# Side-chain swaps in a minibinder against FAD synthase

The binder covers a patch of strands and loops toward the C-terminal end of a Bacillaceae FAD synthase, where nonpolar side chains lie among charged ones.

Target sequence: MRTIHLNSSNLEEFQKDAIPNVMALGFFDGIHNGHQKVIHTAREIARKRNLPLAVMSFFPHPKTVLSKDDSKFDYLMSLSKKSSILESLNVDIFYIVKFDKDFCSLLPEQFVSSYLLDMQVNHAVAGFDFSYGHRGAGKVDSLKRDSGDLIEVTKVKEVDYQGEKISSTWIRQLISEGKMEQLMSLLGRFYETEVYWEAGNLRVSEHFMLPAPGIYKAGVTIKGERWETEVLVPKNRMDVYLAEQGKYHFLPNEKLGIIWYYRIPIAKETEGENISII

Starting binder, 66 residues with two helices: MTKKEKKKSLKNMKEAIDEMYDEIMDLIDKYKKSKGEKSEKIKKQLDHYIFMFLSLVRDYLELKKQ

All structures and outcomes are computed predictions, not measurements. Each mutant is made from, and compared with, the best design so far, called the baseline. Residues numbered up to 66 are the binder's; higher numbers are the target's.

## Phe53 to Thr, Arg58 to Lys

Swapping Phe53 to Thr and Arg58 to Lys hurts predicted binding. On the second helix, Phe53 rests against target Ile215 and Ile278, whereas the small threonine only grazes Ile215. Lys58 trades the salt bridge with Glu230 for one with Glu244. Reduced nonpolar burial is a plausible cause.

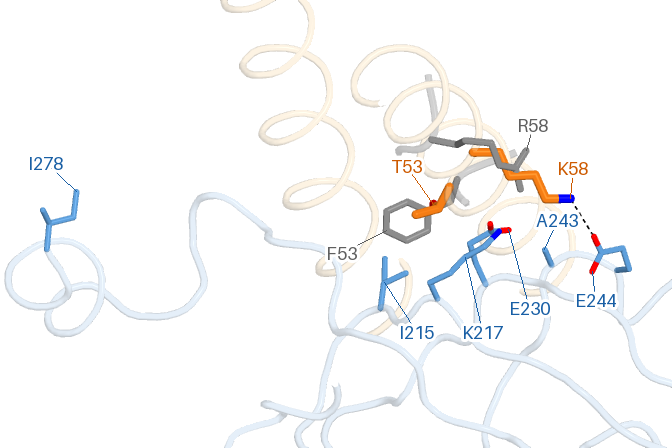
Arg58 to Lys and Phe53 to Thr near Ile215, Glu230, Glu244 and Ile278, with old side chains gray, new ones orange and target residues blue. Each close-up shows one of several predicted models, with close polar atoms joined by dashes; the description keeps to bonds found in a majority of the models.

## Leu46 to Phe, Ile50 to Leu

Changing Leu46 to Phe and Ile50 to Leu is predicted to impair binding. Both second-helix positions still touch target Tyr241, but Lys43 loses its hydrogen bond to the Gly200 backbone and Phe53 leaves Ile278. The bulkier ring may disturb how the helix sits.

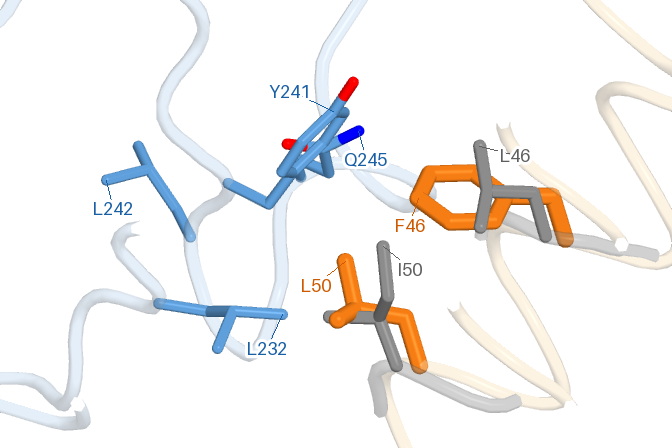
Ile50 to Leu and Leu46 to Phe beside target Tyr241 and Gln245.

## Tyr31 to Met, Phe53 to Leu

With Tyr31 swapped to Met and Phe53 to Leu, the binder is expected to bind less strongly. On the first helix, methionine cannot reproduce the tyrosine's hydrogen bond to the target Ala199 backbone. Leu53 keeps Ile215 but no longer reaches Ile278. Either loss could be responsible.

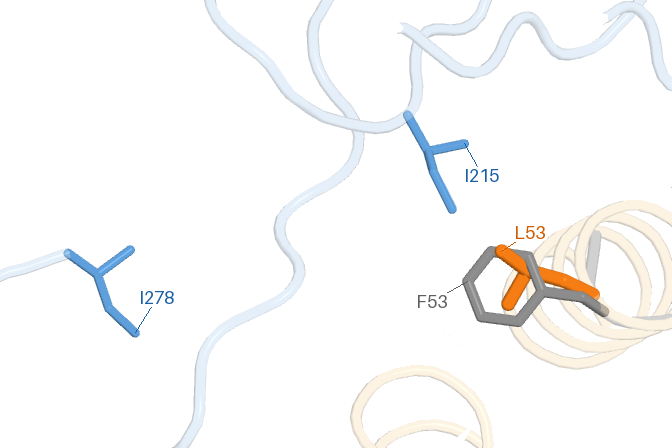
Phe53 to Leu beside target Ile215 and Ile278.

## Lys14 to Leu, Lys43 to Gln, Phe53 to Tyr

The combination of Lys14 to Leu, Lys43 to Gln and Phe53 to Tyr lowers predicted binding. Leu14 gives up a hydrogen bond to the target Ala267 backbone, and Gln43 bonds to Gly246 instead of Gly200. Tyr53 leaves Ile278 and bonds to the Pro265 backbone. The whole binder shifts, so no single swap can be blamed.

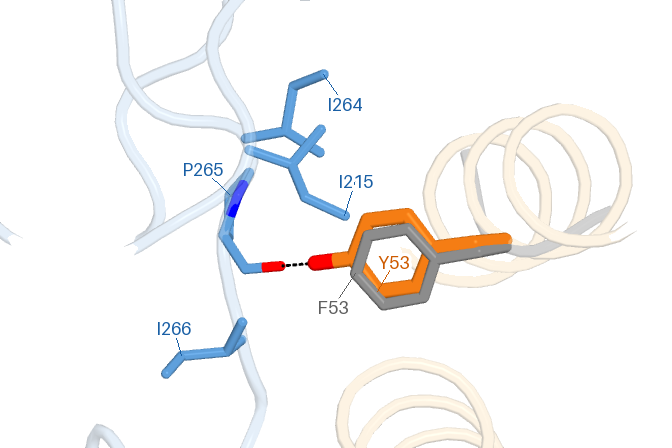
Phe53 to Tyr near target Ile215, Ile264, Pro265 and Ile266, with the old binder overlaid on the new pose.

## Lys14 to Ala

Lys14 to Ala is predicted to improve binding and becomes the baseline. The lysine lies against target Ile266 and bonds to the Ala267 backbone; alanine merely brushes this strand. Asp22 loses its salt bridge with Lys268, but Asp18 now meets Ile277, Tyr21 meets Leu232 and Leu54 meets Leu242. A small, helix-favoring side chain may let the binder settle onto these nonpolar residues.

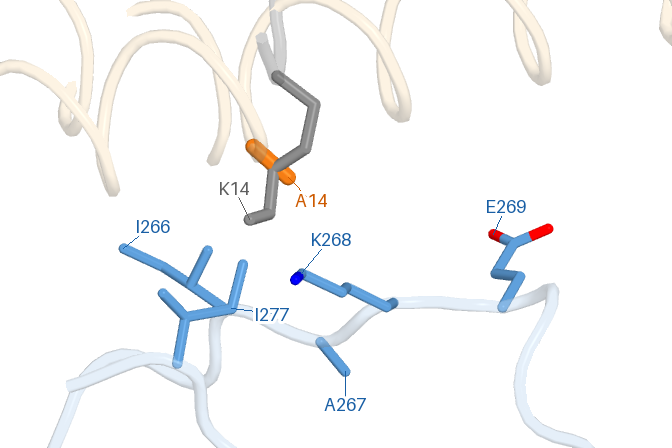
Lys14 to Ala near target Ile266, Ala267 and Ile277.

## Phe53 to Tyr, Arg58 to Ala

If Phe53 becomes Tyr and Arg58 becomes Ala, the binder is predicted to bind much less strongly. Tyrosine adds a hydroxyl where Phe53 meets target Ile215, Leu232 and Ile278, and alanine cannot pair with Glu230. Both could be costly, but the mutant's placement is too uncertain to interpret.

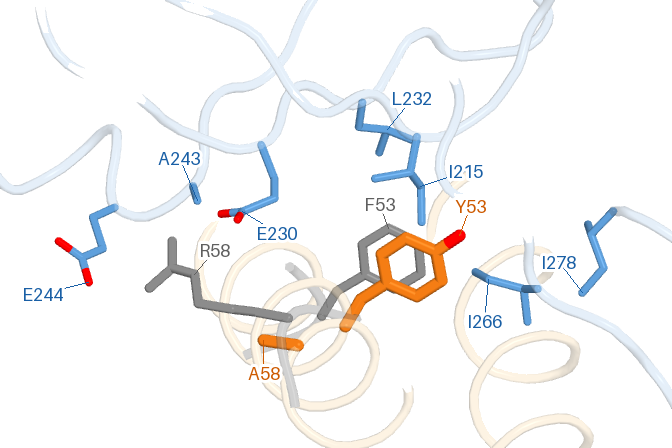
Phe53 to Tyr and Arg58 to Ala near target Ile215, Glu230, Leu232 and Ile278.

## Ala14 to Lys, Gln66 to Glu

Returning Ala14 to Lys while changing Gln66 to Glu hurts predicted binding. The Ala267 hydrogen bond and Lys268 salt bridge reappear, while Asp18 leaves Ile277 and both Tyr21 and Phe53 leave Leu232. Terminal residue 66 has no stable target contact in either form, so lysine is the likelier cause.

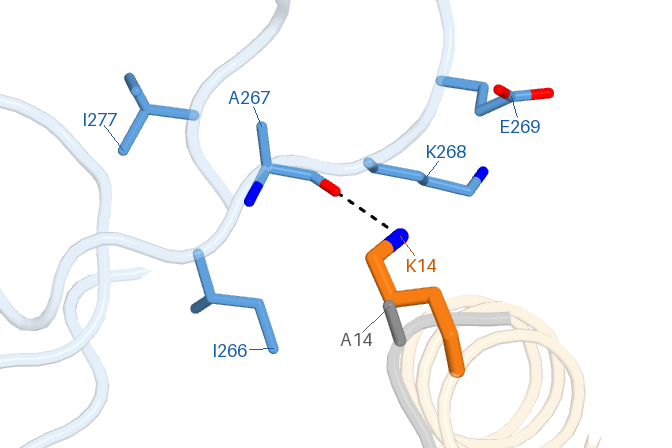
Ala14 to Lys near target Ile266, Ala267 and Lys268.

## Ile17 to Tyr, Ile50 to Met, Phe53 to Tyr

Together, Ile17 to Tyr, Ile50 to Met and Phe53 to Tyr are expected to impair binding severely. The original side chains cover target Ile266, Tyr241 and the Ile215 patch, respectively. Larger replacements may crowd these sites, though no reliable arrangement emerges to show it.

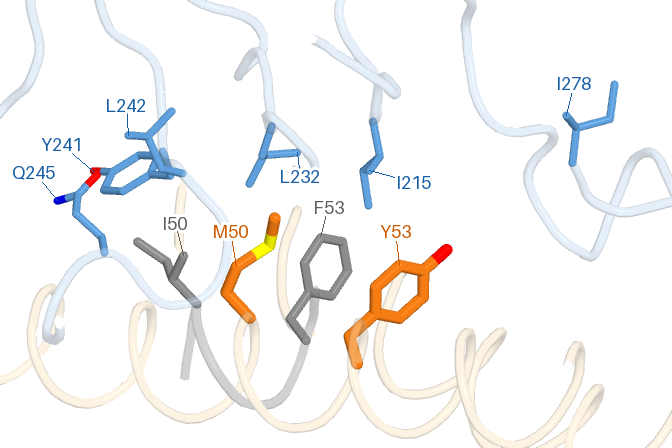
Phe53 to Tyr and Ile50 to Met near target Ile215, Leu232, Tyr241 and Ile278.

## Asp18 to His, Leu54 to Phe

With Asp18 changed to His and Leu54 to Phe, the binder is expected to bind more strongly, and both swaps are carried forward. Asp18 touches only target Ile277; histidine also reaches Lys268, Ser276 and Ile278 and hydrogen-bonds to the Ile266 backbone. Phe54 retains the leucine's contacts with Glu230, Leu242 and Ala243 and adds Val231 and Leu232. Both rings appear to cover previously unused surface.

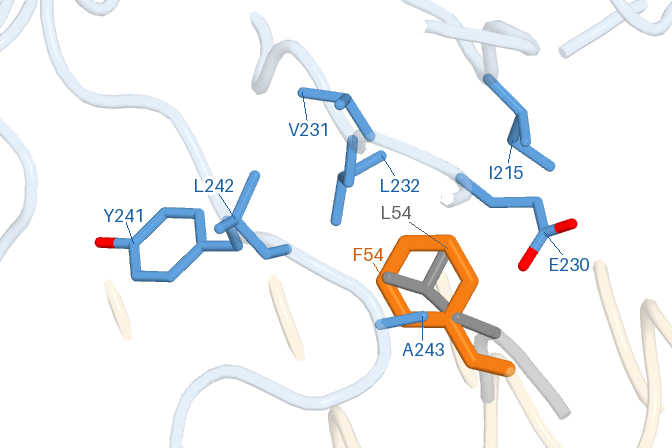
Leu54 to Phe among target Glu230, Val231, Leu232, Leu242 and Ala243.

## Ile50 to Leu

Ile50 to Leu alone neither helps nor hurts predicted binding, and the baseline stands. Both isomers lie against target Tyr241, so branching seems unimportant here. This points to Phe46 as the likelier liability in the earlier pairing, although the baseline has since changed.

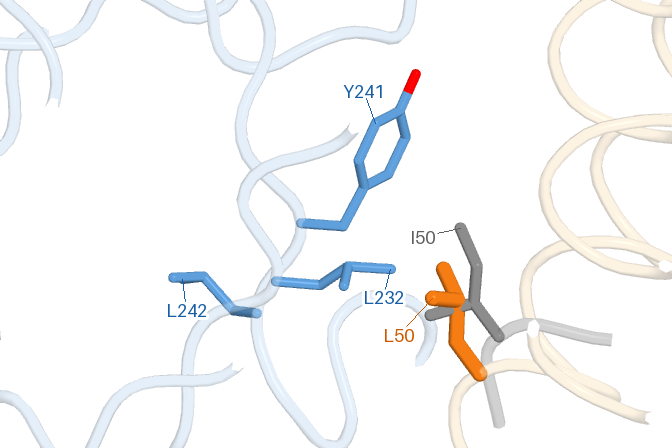
Ile50 to Leu beside target Tyr241.

## Ala14 to Ser, His18 to Asp, Met25 to Gln

Swapping Ala14 to Ser, His18 to Asp and Met25 to Gln makes little difference to modelled binding, and the mutant is not retained. Serine, like alanine, skims the target. Asp18 keeps only Ile277, while Gln25 stays against Pro234 and adds a hydrogen bond to the Lys235 backbone. Tyr21 also gains backbone bonds. Either these offset the loss of histidine, or Phe54 supplies most of the earlier gain.

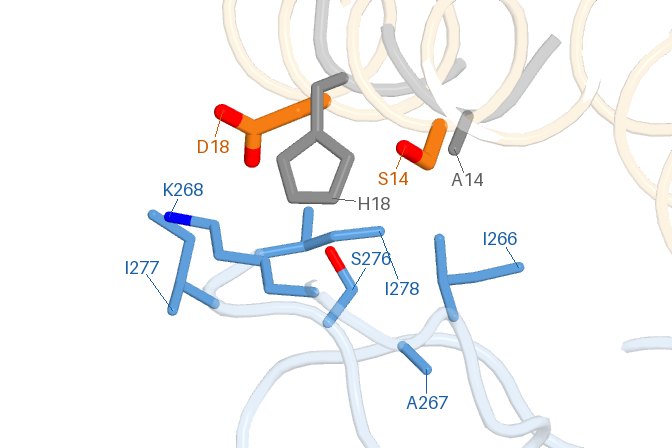
His18 to Asp and Ala14 to Ser near target Ile266, Ala267 and Ile277.

## Lys32 to Tyr, Ile50 to Leu, Tyr60 to Trp

If Lys32 becomes Tyr, Ile50 becomes Leu and Tyr60 becomes Trp, the binder is predicted to bind more strongly; this mutant is the new baseline. Lys32 sits near the like-charged target Arg237, whereas tyrosine lies against that arginine and hydrogen-bonds to Asp239. Leu50 and Trp60 keep their partners, Tyr241 and Ile266. Relief of repulsion is a plausible explanation, though the larger tryptophan may contribute.

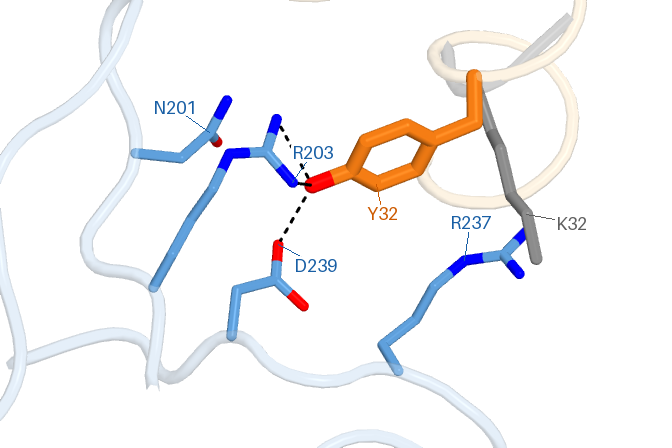
Lys32 to Tyr beside target Arg237 and Asp239.

## Glu15 to Gln, Asp29 to Ala, Leu46 to Tyr

Changing Glu15 to Gln, Asp29 to Ala and Leu46 to Tyr leaves predicted binding about the same, so the baseline stays. Gln15 gains only a glancing contact with target Lys268. Ala29 forfeits the salt bridge to Arg237, from which Ile28 and Tyr32 also separate. Tyr46 keeps Tyr241 and adds a hydrogen bond to Asn201, perhaps compensating.

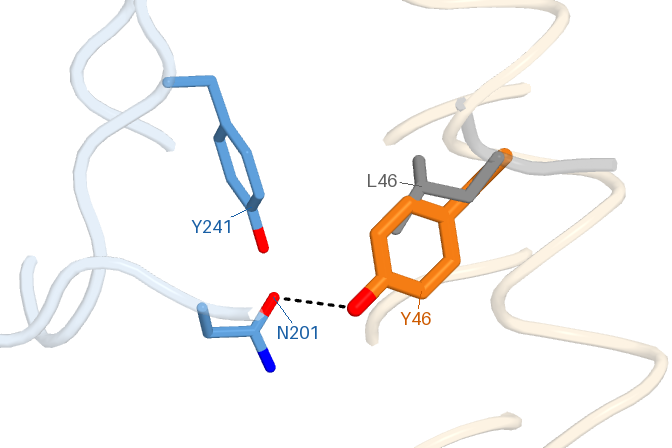
Leu46 to Tyr beside target Asn201 and Tyr241.

## Ile17 to Val, Asp29 to Leu, Arg58 to Lys

Ile17 to Val, Asp29 to Leu and Arg58 to Lys together are predicted to weaken binding greatly. The binder adopts a different pose in which none of the new side chains holds the target. Packing on Ile266 disappears at position 17, as do the salt bridges from Asp29 to Arg237 and from Arg58 to Glu230 and Glu244. Their separate costs are unresolved.

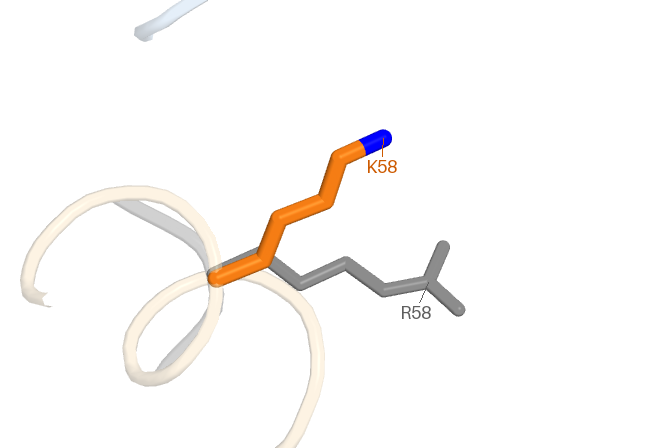
Arg58 to Lys, with the old binder overlaid on the new pose and no target residue near enough to draw.

## The resulting design

The best design carries Ala14, His18, Tyr32, Leu50, Phe54 and Trp60. Its interface is confidently modelled, and its predicted binding is far better than the starting binder's.

Final sequence: MTKKEKKKSLKNMAEAIHEMYDEIMDLIDKYYKSKGEKSEKIKKQLDHYLFMFFSLVRDWLELKKQ

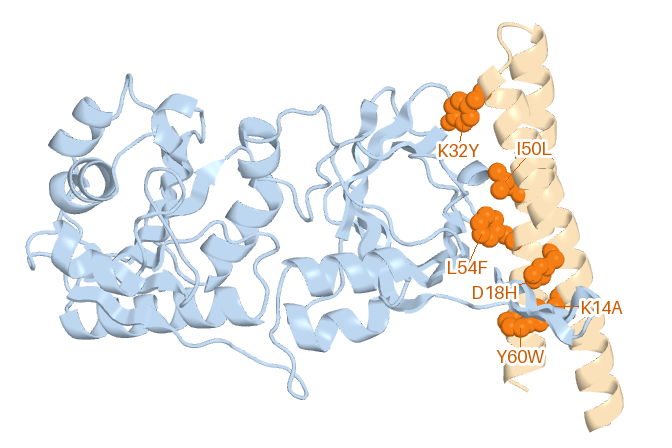
The final complex, with the target pale blue, the binder pale orange and side chains differing from the start as orange spheres.

## What this target favors

The predictions favor a nonpolar core: binder Phe53 and Val57 on target Ile215; Tyr21, Phe53 and Phe54 on Leu232; and Ile17 and Trp60 on Ile266. Target Tyr241 is covered by Leu46 and either leucine or isoleucine at position 50. Around this core, they favor a small residue at 14, tyrosine at 32 beside Arg237, and arginine at 58 facing Glu230 and Glu244. His18 fits well but appears replaceable.

They disfavor lysine at 14 and, less certainly, a positive charge near Arg237. Every mutant replacing Ile17, Phe53 or Arg58 fares worse, which argues for keeping them, although none of those swaps is tested alone.